The target is a YqcC family protein from Gammaproteobacteria. Its binding site is built from helices and adjoining loops, and mixes hydrophobic patches with charged side chains.

Target sequence: MRRGVRLGELLLDLEAALRKAALWESQPPDPQALASTEPFCIDTLDFCQWLQFVFLPRMHEILDAGLPLPDKCAIAEMAEVHFAAVATSCDSVMQVLRRIDAVVAEKPGFPVRR

The binder is an antibody Fv with a heavy chain (HC) and a light chain (LC).

Starting design: VH: QVQLVQSGAEVKKPGSSVKVSCKASGGTINDYFISWVRQAPGQGLEWMGWIAPFYGIANYAQKFQGRVIITADESSNTAYMELNSLKSEDTAVYYCAKQEDPFQELFSVGNRGGFDIWGQGTMVTVSS VL: DIVLTQTPLSLPVSLGDQASISCRSSQSLLLSYAFIYLHWYLQKPGQSPKLLIYKIFNRDSGVPDRFSGSGSGTDFTLKISRVEAEDLGVYFCSQMSLSPPATFGAGTKLELK

Predicted structure:
Amino acid sequence: MRRGVRLGELLLDLEAALRKAALWESQPPDPQALASTEPFCIDTLDFCQWLQFVFLPRMHEILDAGLPLPDKCAIAEMAEVHFAAVATSCDSVMQVLRRIDAVVAEKPGFPVRR
Amino acid sequence: QVQLVQSGAEVKKPGSSVKVSCKASGGTINDYFISWVRQAPGQGLEWMGWIAPFYGIANYAQKFQGRVIITADESSNTAYMELNSLKSEDTAVYYCAKQEDPFQELFSVGNRGGFDIWGQGTMVTVSS
Amino acid sequence: DIVLTQTPLSLPVSLGDQASISCRSSQSLLLSYAFIYLHWYLQKPGQSPKLLIYKIFNRDSGVPDRFSGSGSGTDFTLKISRVEAEDLGVYFCSQMSLSPPATFGAGTKLELK
């Protein structure tokens, strides 16, 4: 199965996991929050909002256009820090994020700078 | 501090080709997406295509497919745009413009959008 | 291709006036796979375009705070609170996603009455 197809399925699994954990919002944030210039929109979005409104749409755009993937994305490391700070158990979200990181890392891609 | 310096004005006959250069300084051309945008006299801006040298990919507006070739040479830190089969309608100022690598934005800090640095423009006149 | 429609095409002003320029996109820039890639440029006479505002709201370095951008979805606005002589020229909105092509509005000429 092509890596892009598997990754697309994992992005759908991520949406499903977020919905099941009640971390999926029905309304988007204000457009100004989405236009943040800080990494991960850390000044305007919570991490799960960033997953829903920035990460998922950007990854879908990359896959739909056949654009290159990075060498790694390390999203699960970010998620571990976030979920350690909250009382919520999100094992299914974490499992999907680790699989996404693993699929991205299967082949050389563009190096992530900094 | 990044600058894009373009080659000089050219006068060409219909049916010929032109190749405009765009040399980067204060930065590395491989780090950028370089677009070519043209402006006919008294008219607006028209995007022609871009090159992402780091990834080895280029894309062109459908209007220019088959007539335009965009390349980059890392050793000279220079991008090129070649437009073939010139017509009088191709008379315009041709700009190169850079943007920060949008793929890096998702996975690292790189927060300016749009074409943040433009070359000075190259007038290409096509007349018989 | 995403069509950007600017209004007005010509905007005569006196110095000190407030100015407002509209850009409307043929499809939403915010609701699908949208990152906000709507930008504003100023092209002064005889010069290259210069980035003014990126990602709808953000002033580029050195851009005075009398410039502000707003909007969402399909409707976007650039405002100048007090027009100065250095603000005269042609304003372009643009969009660019990861998928080509980038497109520009036709431009709005800000000029003295």
């Amino acid at each position: 199965m092509r890596r892009g197809v598997r990754l697309g399925e994992l992005l759908l699994d991520l949406e499903a996991a977020l919905r099941k954990a009640a971390l999926w919002e029905s309304q988007p944030p204000d457009p100004q929050a989405l236009a943040s210039t800080e990494p991960f929109c850390i000044d305007t979005l919570d991490f799960c909002q960033w997953l829903q409104f920035v990460f998922l749409p950007r990854m879908h755009e990359i896959l739909d256009a056949g654009l290159p993937l990075p060498d790694k994305c390390a999203i699960a490391e970010m998620a571990e820090v976030h979920f350690a700070a909250v009382a919520t158990s999100c094992d299914s979200v974490m499992q999907v994020l680790r699989r996404i990181d693993a699929v991205v890392a299967e082949k050389p891609g563009f190096p992530v700078r900094r | 501090q990044v600058q894009l310096v373009q080659s000089g004005a050219e006068v060409k006959k219909p049916g010929s080709s032109v190749k405009v250069s765009c040399k980067a300084s204060g930065g590395t051309i491989n780090d950028y997406f370089i677009s070519w945008v043209r402006q006919a006299p008294g008219q607006g801006l028209e995007w022609m295509g871009w090159i992402a040298p780091f990834y080895g990919i280029a894309n062109y507006a459908q209007k220019f497919q088959g007539r335009v070739i965009i390349t980059a040479d890392e050793s000279s830190n220079t991008a090129y745009m070649e437009l073939n089969s010139l017509k009088s309608e191709d008379t315009a100022v041709y700009y190169c413009a850079k943007q920060e690598d949008p793929f890096q934005e998702l996975f690292s800090v790189g927060n300016r959008g749009g074409f943040d640095i433009w070359g000075q423009g190259t007038m290409v006149t096509v007349s018989s | 291709d995403i069509v950007l429609t600017q209004t007005p095409l010509s905007l005569p002003v006196s110095l000190g006036d407030q100015a407002s320029i509209s850009c409307r996109s043929s499809q939403s820039l915010l609701l699908s796979y949208a990152f906000i890639y709507l930008h504003w440029y100023l092209q002064k006479p005889g010069q290259s375009p210069k980035l003014l505002i990126y990602k709808i709201f953000n002033r580029d370095s050195g851009v005075p705070d009398r410039f502000s951008g707003s909007g969402s979805g399909t409707d976007f606005t650039l405002k100048i609170s007090r027009v100065e002589a250095e603000d005269l020229g042609v304003y372009f909105c643009s969009q660019m996603s990861l998928s080509p092509p980038a497109t520009f509005g036709a431009g709005t000429k800000l000029e003295l009455k």

Numbering runs sequentially along each chain and follows no antibody scheme. Binder residues carry HC or LC, and unlabelled residues belong to the target. All structures and changes in binding described here are computed, not measured. Each trial modifies the running best and is compared with it.

Trial 1 changes HC tyrosine 55 to lysine and HC asparagine 111 to glutamate. The tyrosine lies against Pro68 and Phe110, the asparagine against Thr37. The result is a predicted loss of affinity, and neither substitution is kept. The variant cannot be placed reliably on the target, so its contacts are unknown. Introducing charges beside uncharged partners may be the cost.

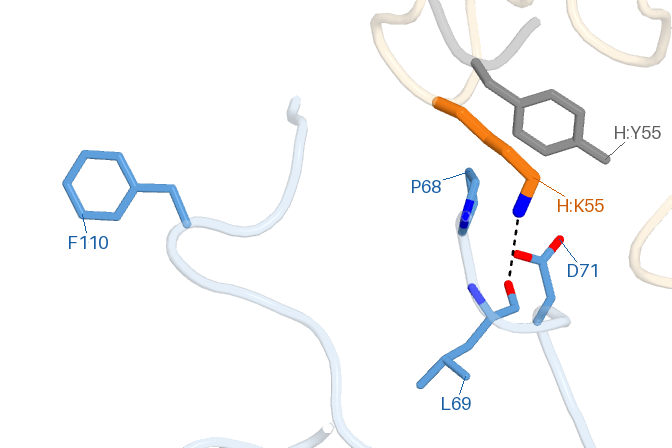
HC tyrosine 55 to lysine near Pro68 and Phe110, with the old side chain gray, the new one orange and target residues blue. These views use one predicted model apiece and draw its polar contacts as dashes; the discussion ignores those that don't recur across predictions.

Trial 2 changes HC aspartate 31 to glutamate and LC phenylalanine 35 to tyrosine. The aspartate forms a salt bridge with Arg113, and the phenylalanine rests on Val54 and Arg58. Predicted affinity is essentially unchanged, so the starting design stands. The glutamate hydrogen-bonds to Arg113 through its own backbone, the tyrosine retains only Arg58, and LC Tyr37 loses its hydrogen bond to that arginine. Both substitutions are conservative, which may explain why they are tolerated.

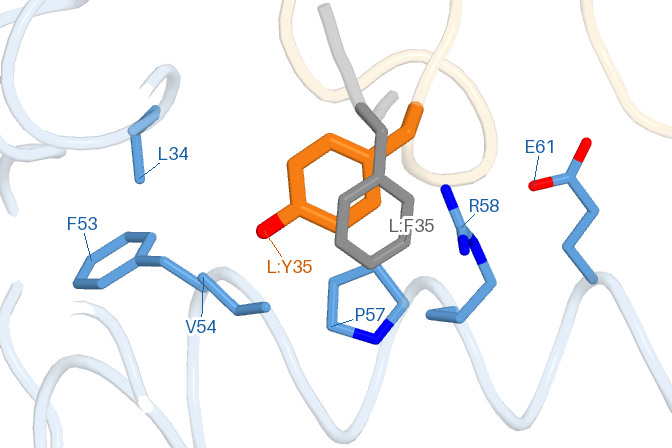
LC phenylalanine 35 to tyrosine, with Val54, Pro57 and Arg58.

Trial 3 changes HC phenylalanine 54 to tyrosine and LC phenylalanine 57 to proline. The HC ring touches Phe110 and Pro111, while the LC ring covers Pro31, Gln32 and Ala35. The pair is expected to reduce affinity and is dropped. No dependable model of the complex emerges. Proline restricts the backbone and offers less surface than phenylalanine, so it plausibly covers this target helix poorly.

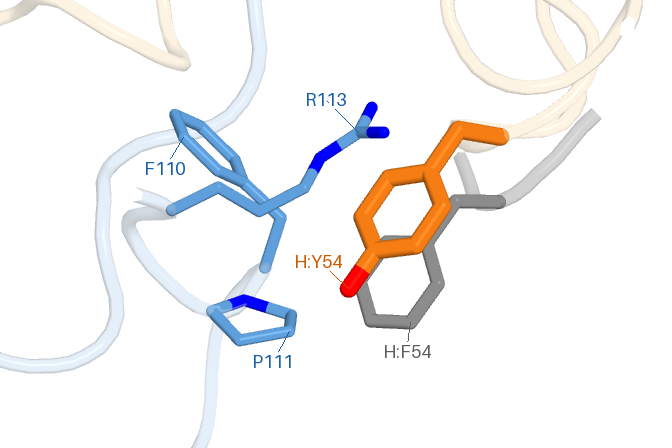
HC phenylalanine 54 to tyrosine, with Phe110, Pro111 and Arg113.

Trial 4 combines LC phenylalanine 57 to proline with HC asparagine 111 to aspartate, altering the contacts with that same helix and with Thr37. A loss is predicted, and the running best stays. The binding geometry is again uncertain. Suspicion falls on the proline shared with trial 3, although it is never tested alone.

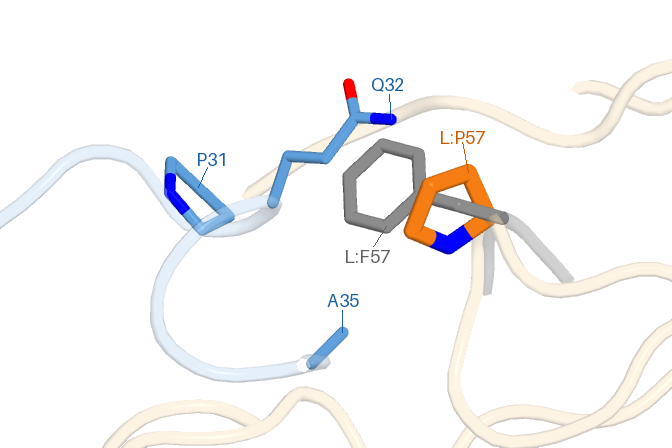
LC phenylalanine 57 to proline, with Pro31, Gln32 and Ala35.

Trial 5 changes HC aspartate 101 to lysine and LC tyrosine 54 to glutamine. The aspartate grazes Arg113, and the tyrosine, a framework residue, leans on Thr37. This variant is expected to reduce affinity and is set aside. Without a trustworthy placement, repulsion from Arg113 and lost aromatic packing remain only possible explanations.

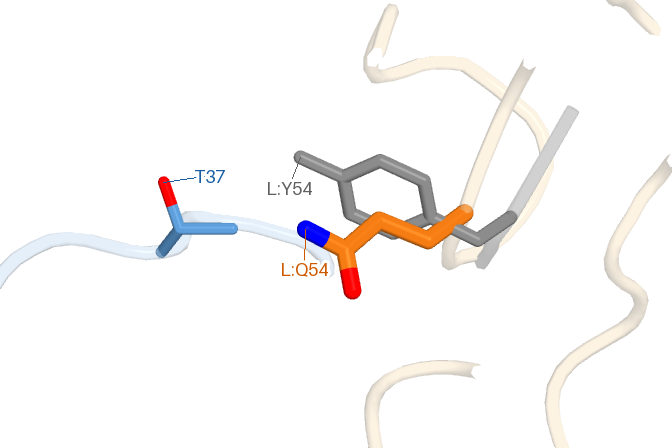
LC tyrosine 54 to glutamine, with Thr37.

Trial 6 changes HC aspartate 31 to glutamate and HC phenylalanine 54 to lysine. The aspartate pairs with Arg113 and the ring meets Phe110 and Pro111, all in the target's C-terminal tail. The outcome is a predicted gain, and both substitutions enter the running best. Neither new residue keeps a lasting contact. The binder shifts: HC Phe33 takes over Leu67 from HC Phe103, which reaches Met59, and HC Phe107 meets Phe55. Further tail contacts disappear, suggesting that the benefit comes from reseating on the hydrophobic body of the site.

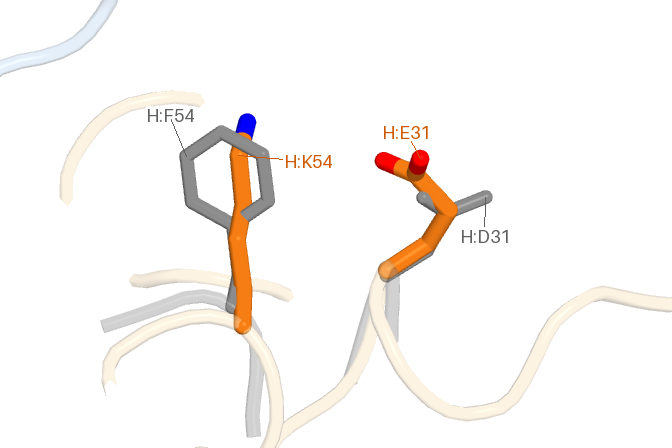
HC phenylalanine 54 to lysine and HC aspartate 31 to glutamate, with no target residue near enough to draw.

Trial 7 changes HC serine 108 to glycine and LC isoleucine 36 to threonine. The serine now just brushes Thr37, and the isoleucine has no consistent target partner. Predicted affinity falls, so both are discarded. The complex is too uncertain for contacts to explain this, though glycine might loosen the CDR-H3 loop.

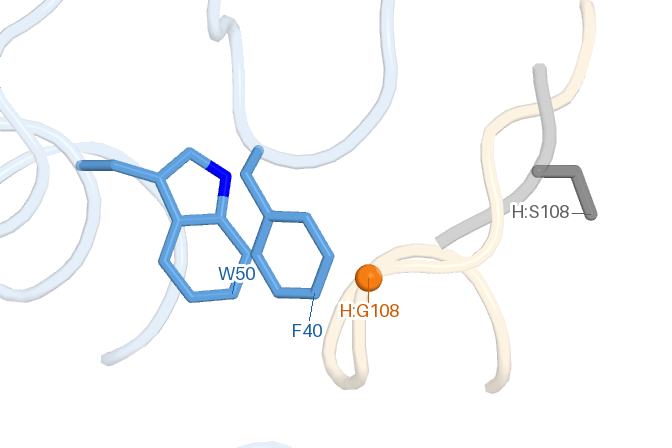
HC serine 108 to glycine, with Phe40 and Trp50.

Trial 8 changes LC phenylalanine 35 to leucine and LC proline 100 to arginine. The phenylalanine now only skims Leu34, Pro57 and Arg58, while the proline makes no sustained contact. Together they are expected to enhance affinity, and both are carried forward. The leucine settles on Val54. The arginine finds no steady partner, but nearby LC Leu98 gains Leu67 and the backbone of LC Ser99 bonds to Glu61. Either a better-fitting leucine or a CDR-L3 loop freed of a proline could be responsible.

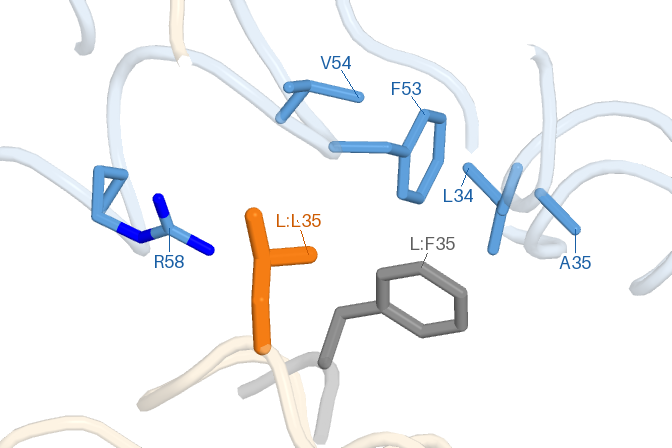
LC phenylalanine 35 to leucine, with Leu34, Val54 and Arg58.

Trial 9 changes HC phenylalanine 107 to leucine and LC leucine 98 to glutamate. The phenylalanine sits among Phe40, Trp50, Pro70, Cys73 and Ile75. LC Leu98 touches Leu67 and Glu61, bonding to the latter through its backbone. A predicted loss leaves the running best in place. The binder shifts, and of those hydrophobic partners HC Leu107 keeps only Phe40 and Ile75. The glutamate gains a salt bridge with Arg58 but lies close to Glu61. Reduced packing and charge repulsion may both contribute.

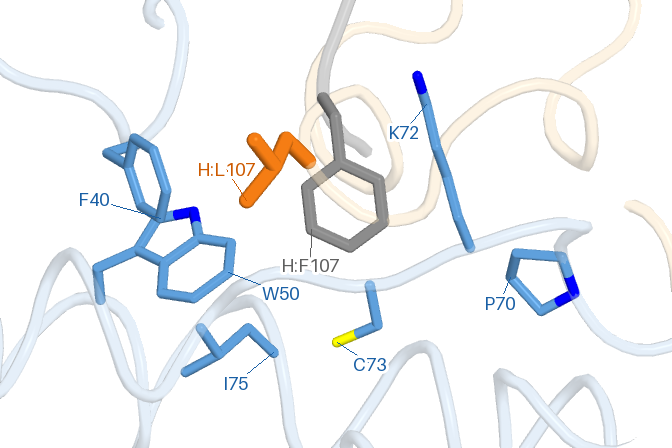
HC phenylalanine 107 to leucine, with Phe40, Trp50, Cys73 and Ile75.

Trial 10 changes LC leucine 31 to aspartate, at a CDR-L1 position with no persistent target contact. The prediction is about neutral, and the substitution is not retained. The aspartate also stays unengaged, which probably explains the tolerance, although LC Leu98 loses touch with Leu67.

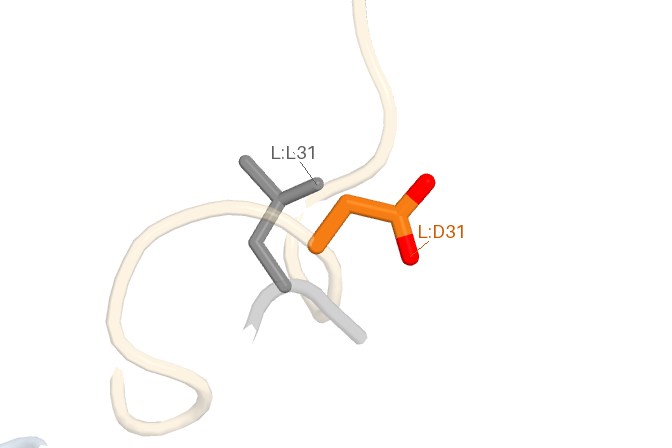
LC leucine 31 to aspartate, with no target residue close enough to show.

Trial 11 changes HC phenylalanine 103 to tyrosine in CDR-H3, where the ring contacts Leu67 and Pro68. This substitution is expected to enhance affinity and joins the running best. The tyrosine lies against Ile62 and Pro70 and hydrogen-bonds to the backbone of Pro68. Because it is made alone, it earns the credit. Its hydroxyl likely satisfies an exposed backbone group in the target loop while the ring preserves hydrophobic packing.

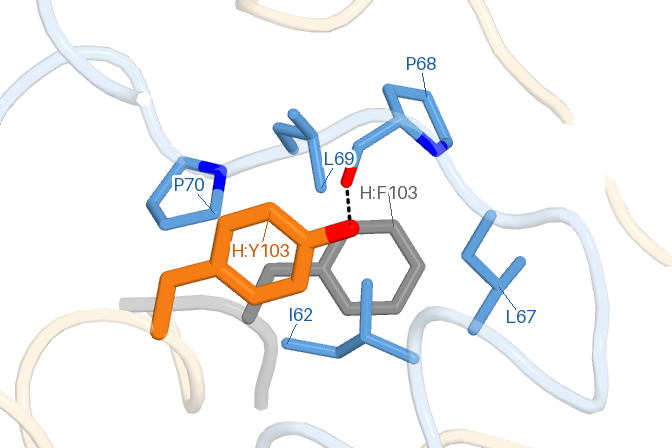
HC phenylalanine 103 to tyrosine, with Ile62, Pro68 and Pro70.

Trial 12 changes LC serine 99 to leucine. This CDR-L3 serine hydrogen-bonds to Glu61 through both backbone and side chain. The outcome is a predicted loss, so serine stays. Leucine touches Glu61, Asp64 and Ala65 but makes neither bond, and LC Tyr33 loses its bond to Asp64. Added nonpolar contact apparently cannot repay the loss of hydrogen bonds to these carboxylates.

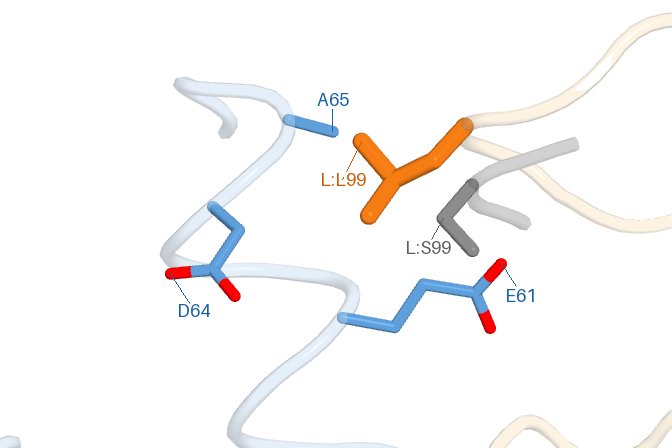
LC serine 99 to leucine, with Glu61, Asp64 and Ala65.

Trial 13 changes LC tyrosine 33 to arginine and LC lysine 55 to serine. The tyrosine lies along His60, Glu61 and Asp64, hydrogen-bonding to Asp64, and the lysine touches Ala35. A gain is predicted, and both are adopted. The arginine keeps His60 and forms a salt bridge with Asp64, whereas the serine scarcely reaches Ala35. Elsewhere, HC Phe107 gains a backbone bond with Phe40, and HC Glu105 loses its salt bridge with Arg58. Matching the acidic patch with a positive charge is a likely reason, but the two substitutions are not separated.

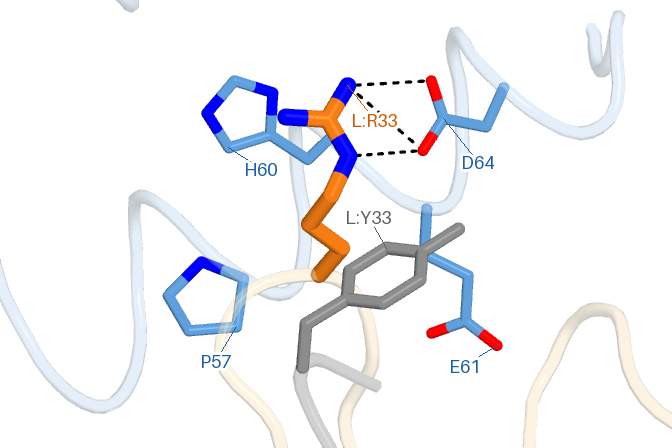
LC tyrosine 33 to arginine, with His60, Glu61 and Asp64.

Trial 14 changes HC phenylalanine 107 to valine and LC leucine 35 to tryptophan. The phenylalanine contacts Phe40, Trp50, Cys73 and Ile75, and the leucine fits against Val54, Pro57 and Arg58. The combination is expected to reduce affinity and is not kept. Both positions preserve their backbone hydrogen bonds, but valine loses Cys73 and tryptophan trades the leucine's packing partners for Leu34. One side chain may be too small, or the other too large.

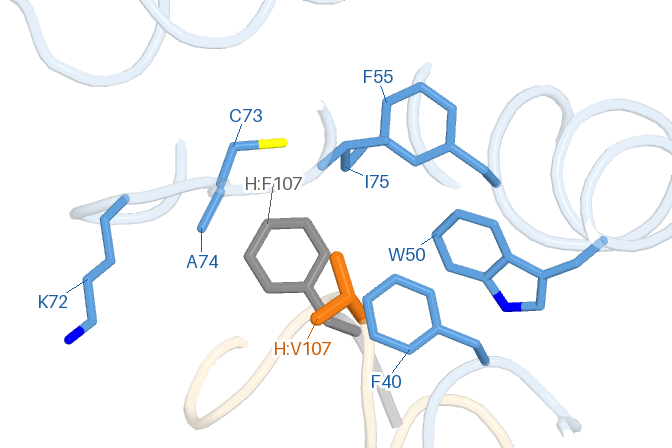
HC phenylalanine 107 to valine, with Phe40, Trp50, Cys73 and Ile75.

Trial 15 changes LC leucine 31 to phenylalanine and LC alanine 34 to tryptophan. The leucine lightly touches Pro57, and the alanine sits against Glu61. The predicted loss is large, and the running best stands. The phenylalanine reaches Pro28, Pro29, Pro31 and Leu34, while the tryptophan spans His60, Glu61 and Asp64 and bonds to Asp64. However, LC Leu30 loses Pro28, LC Leu35 loses Pro57 and HC Val109 loses Cys41. The bulky rings may displace their neighbours, though the contacts do not explain the size of the effect.

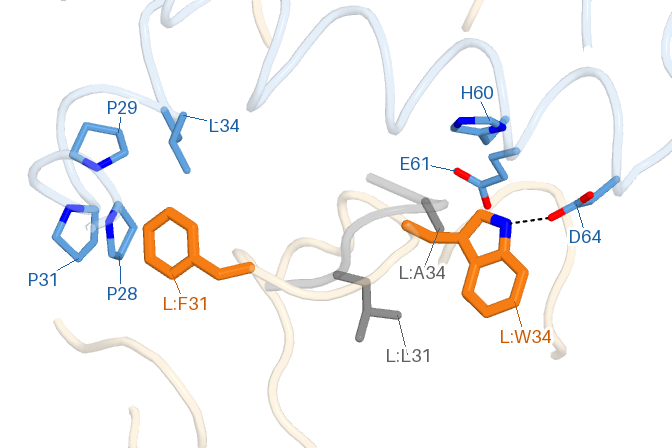
LC alanine 34 to tryptophan and LC leucine 31 to phenylalanine, with Pro28, Pro31, Glu61 and Asp64.

The best design overall comes from trial 13. It carries HC Glu31, HC Lys54, HC Tyr103, LC Arg33, LC Leu35, LC Ser55 and LC Arg100. Its interface is modelled with confidence, and its predicted gain over the start is large.

Final design: VH: QVQLVQSGAEVKKPGSSVKVSCKASGGTINEYFISWVRQAPGQGLEWMGWIAPKYGIANYAQKFQGRVIITADESSNTAYMELNSLKSEDTAVYYCAKQEDPYQELFSVGNRGGFDIWGQGTMVTVSS VL: DIVLTQTPLSLPVSLGDQASISCRSSQSLLLSRALIYLHWYLQKPGQSPKLLIYSIFNRDSGVPDRFSGSGSGTDFTLKISRVEAEDLGVYFCSQMSLSRPATFGAGTKLELK

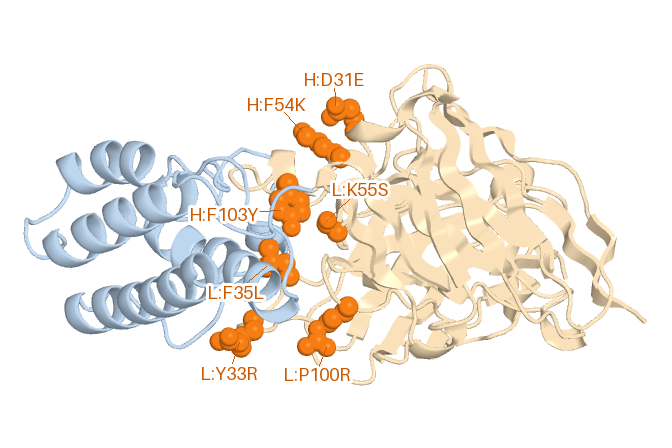
The final complex, with the target pale blue, the binder pale orange and side chains that differ from the start as orange spheres.

The predictions favor a binder that covers the target's hydrophobic surface with aromatic residues from CDR-H3. Phenylalanine at HC 107 fits among Phe40, Trp50, Cys73 and Ile75, and tyrosine at HC 103, the only substitution with a predicted gain on its own, bonds to the backbone of Pro68. Contacts with the C-terminal tail appear dispensable.

At the acidic patch of Glu61 and Asp64, they favor hydrogen-bond donors and positive charge, supplied by serine at LC 99 and arginine at LC 33. Leucine suits LC 35 beside Val54 and LC 98 beside Leu67, while the rings of LC Tyr54 and LC Phe57 cover the stretch from Pro31 to Thr37.

The clearest thing to avoid is trading the hydrogen bonds of LC Ser99 for hydrophobic bulk. On the less certain evidence of paired substitutions, the predictions also disfavor smaller side chains at HC 107, negative charge beside Glu61, proline at LC 57, and added large rings in CDR-L1, even when those rings make new contacts.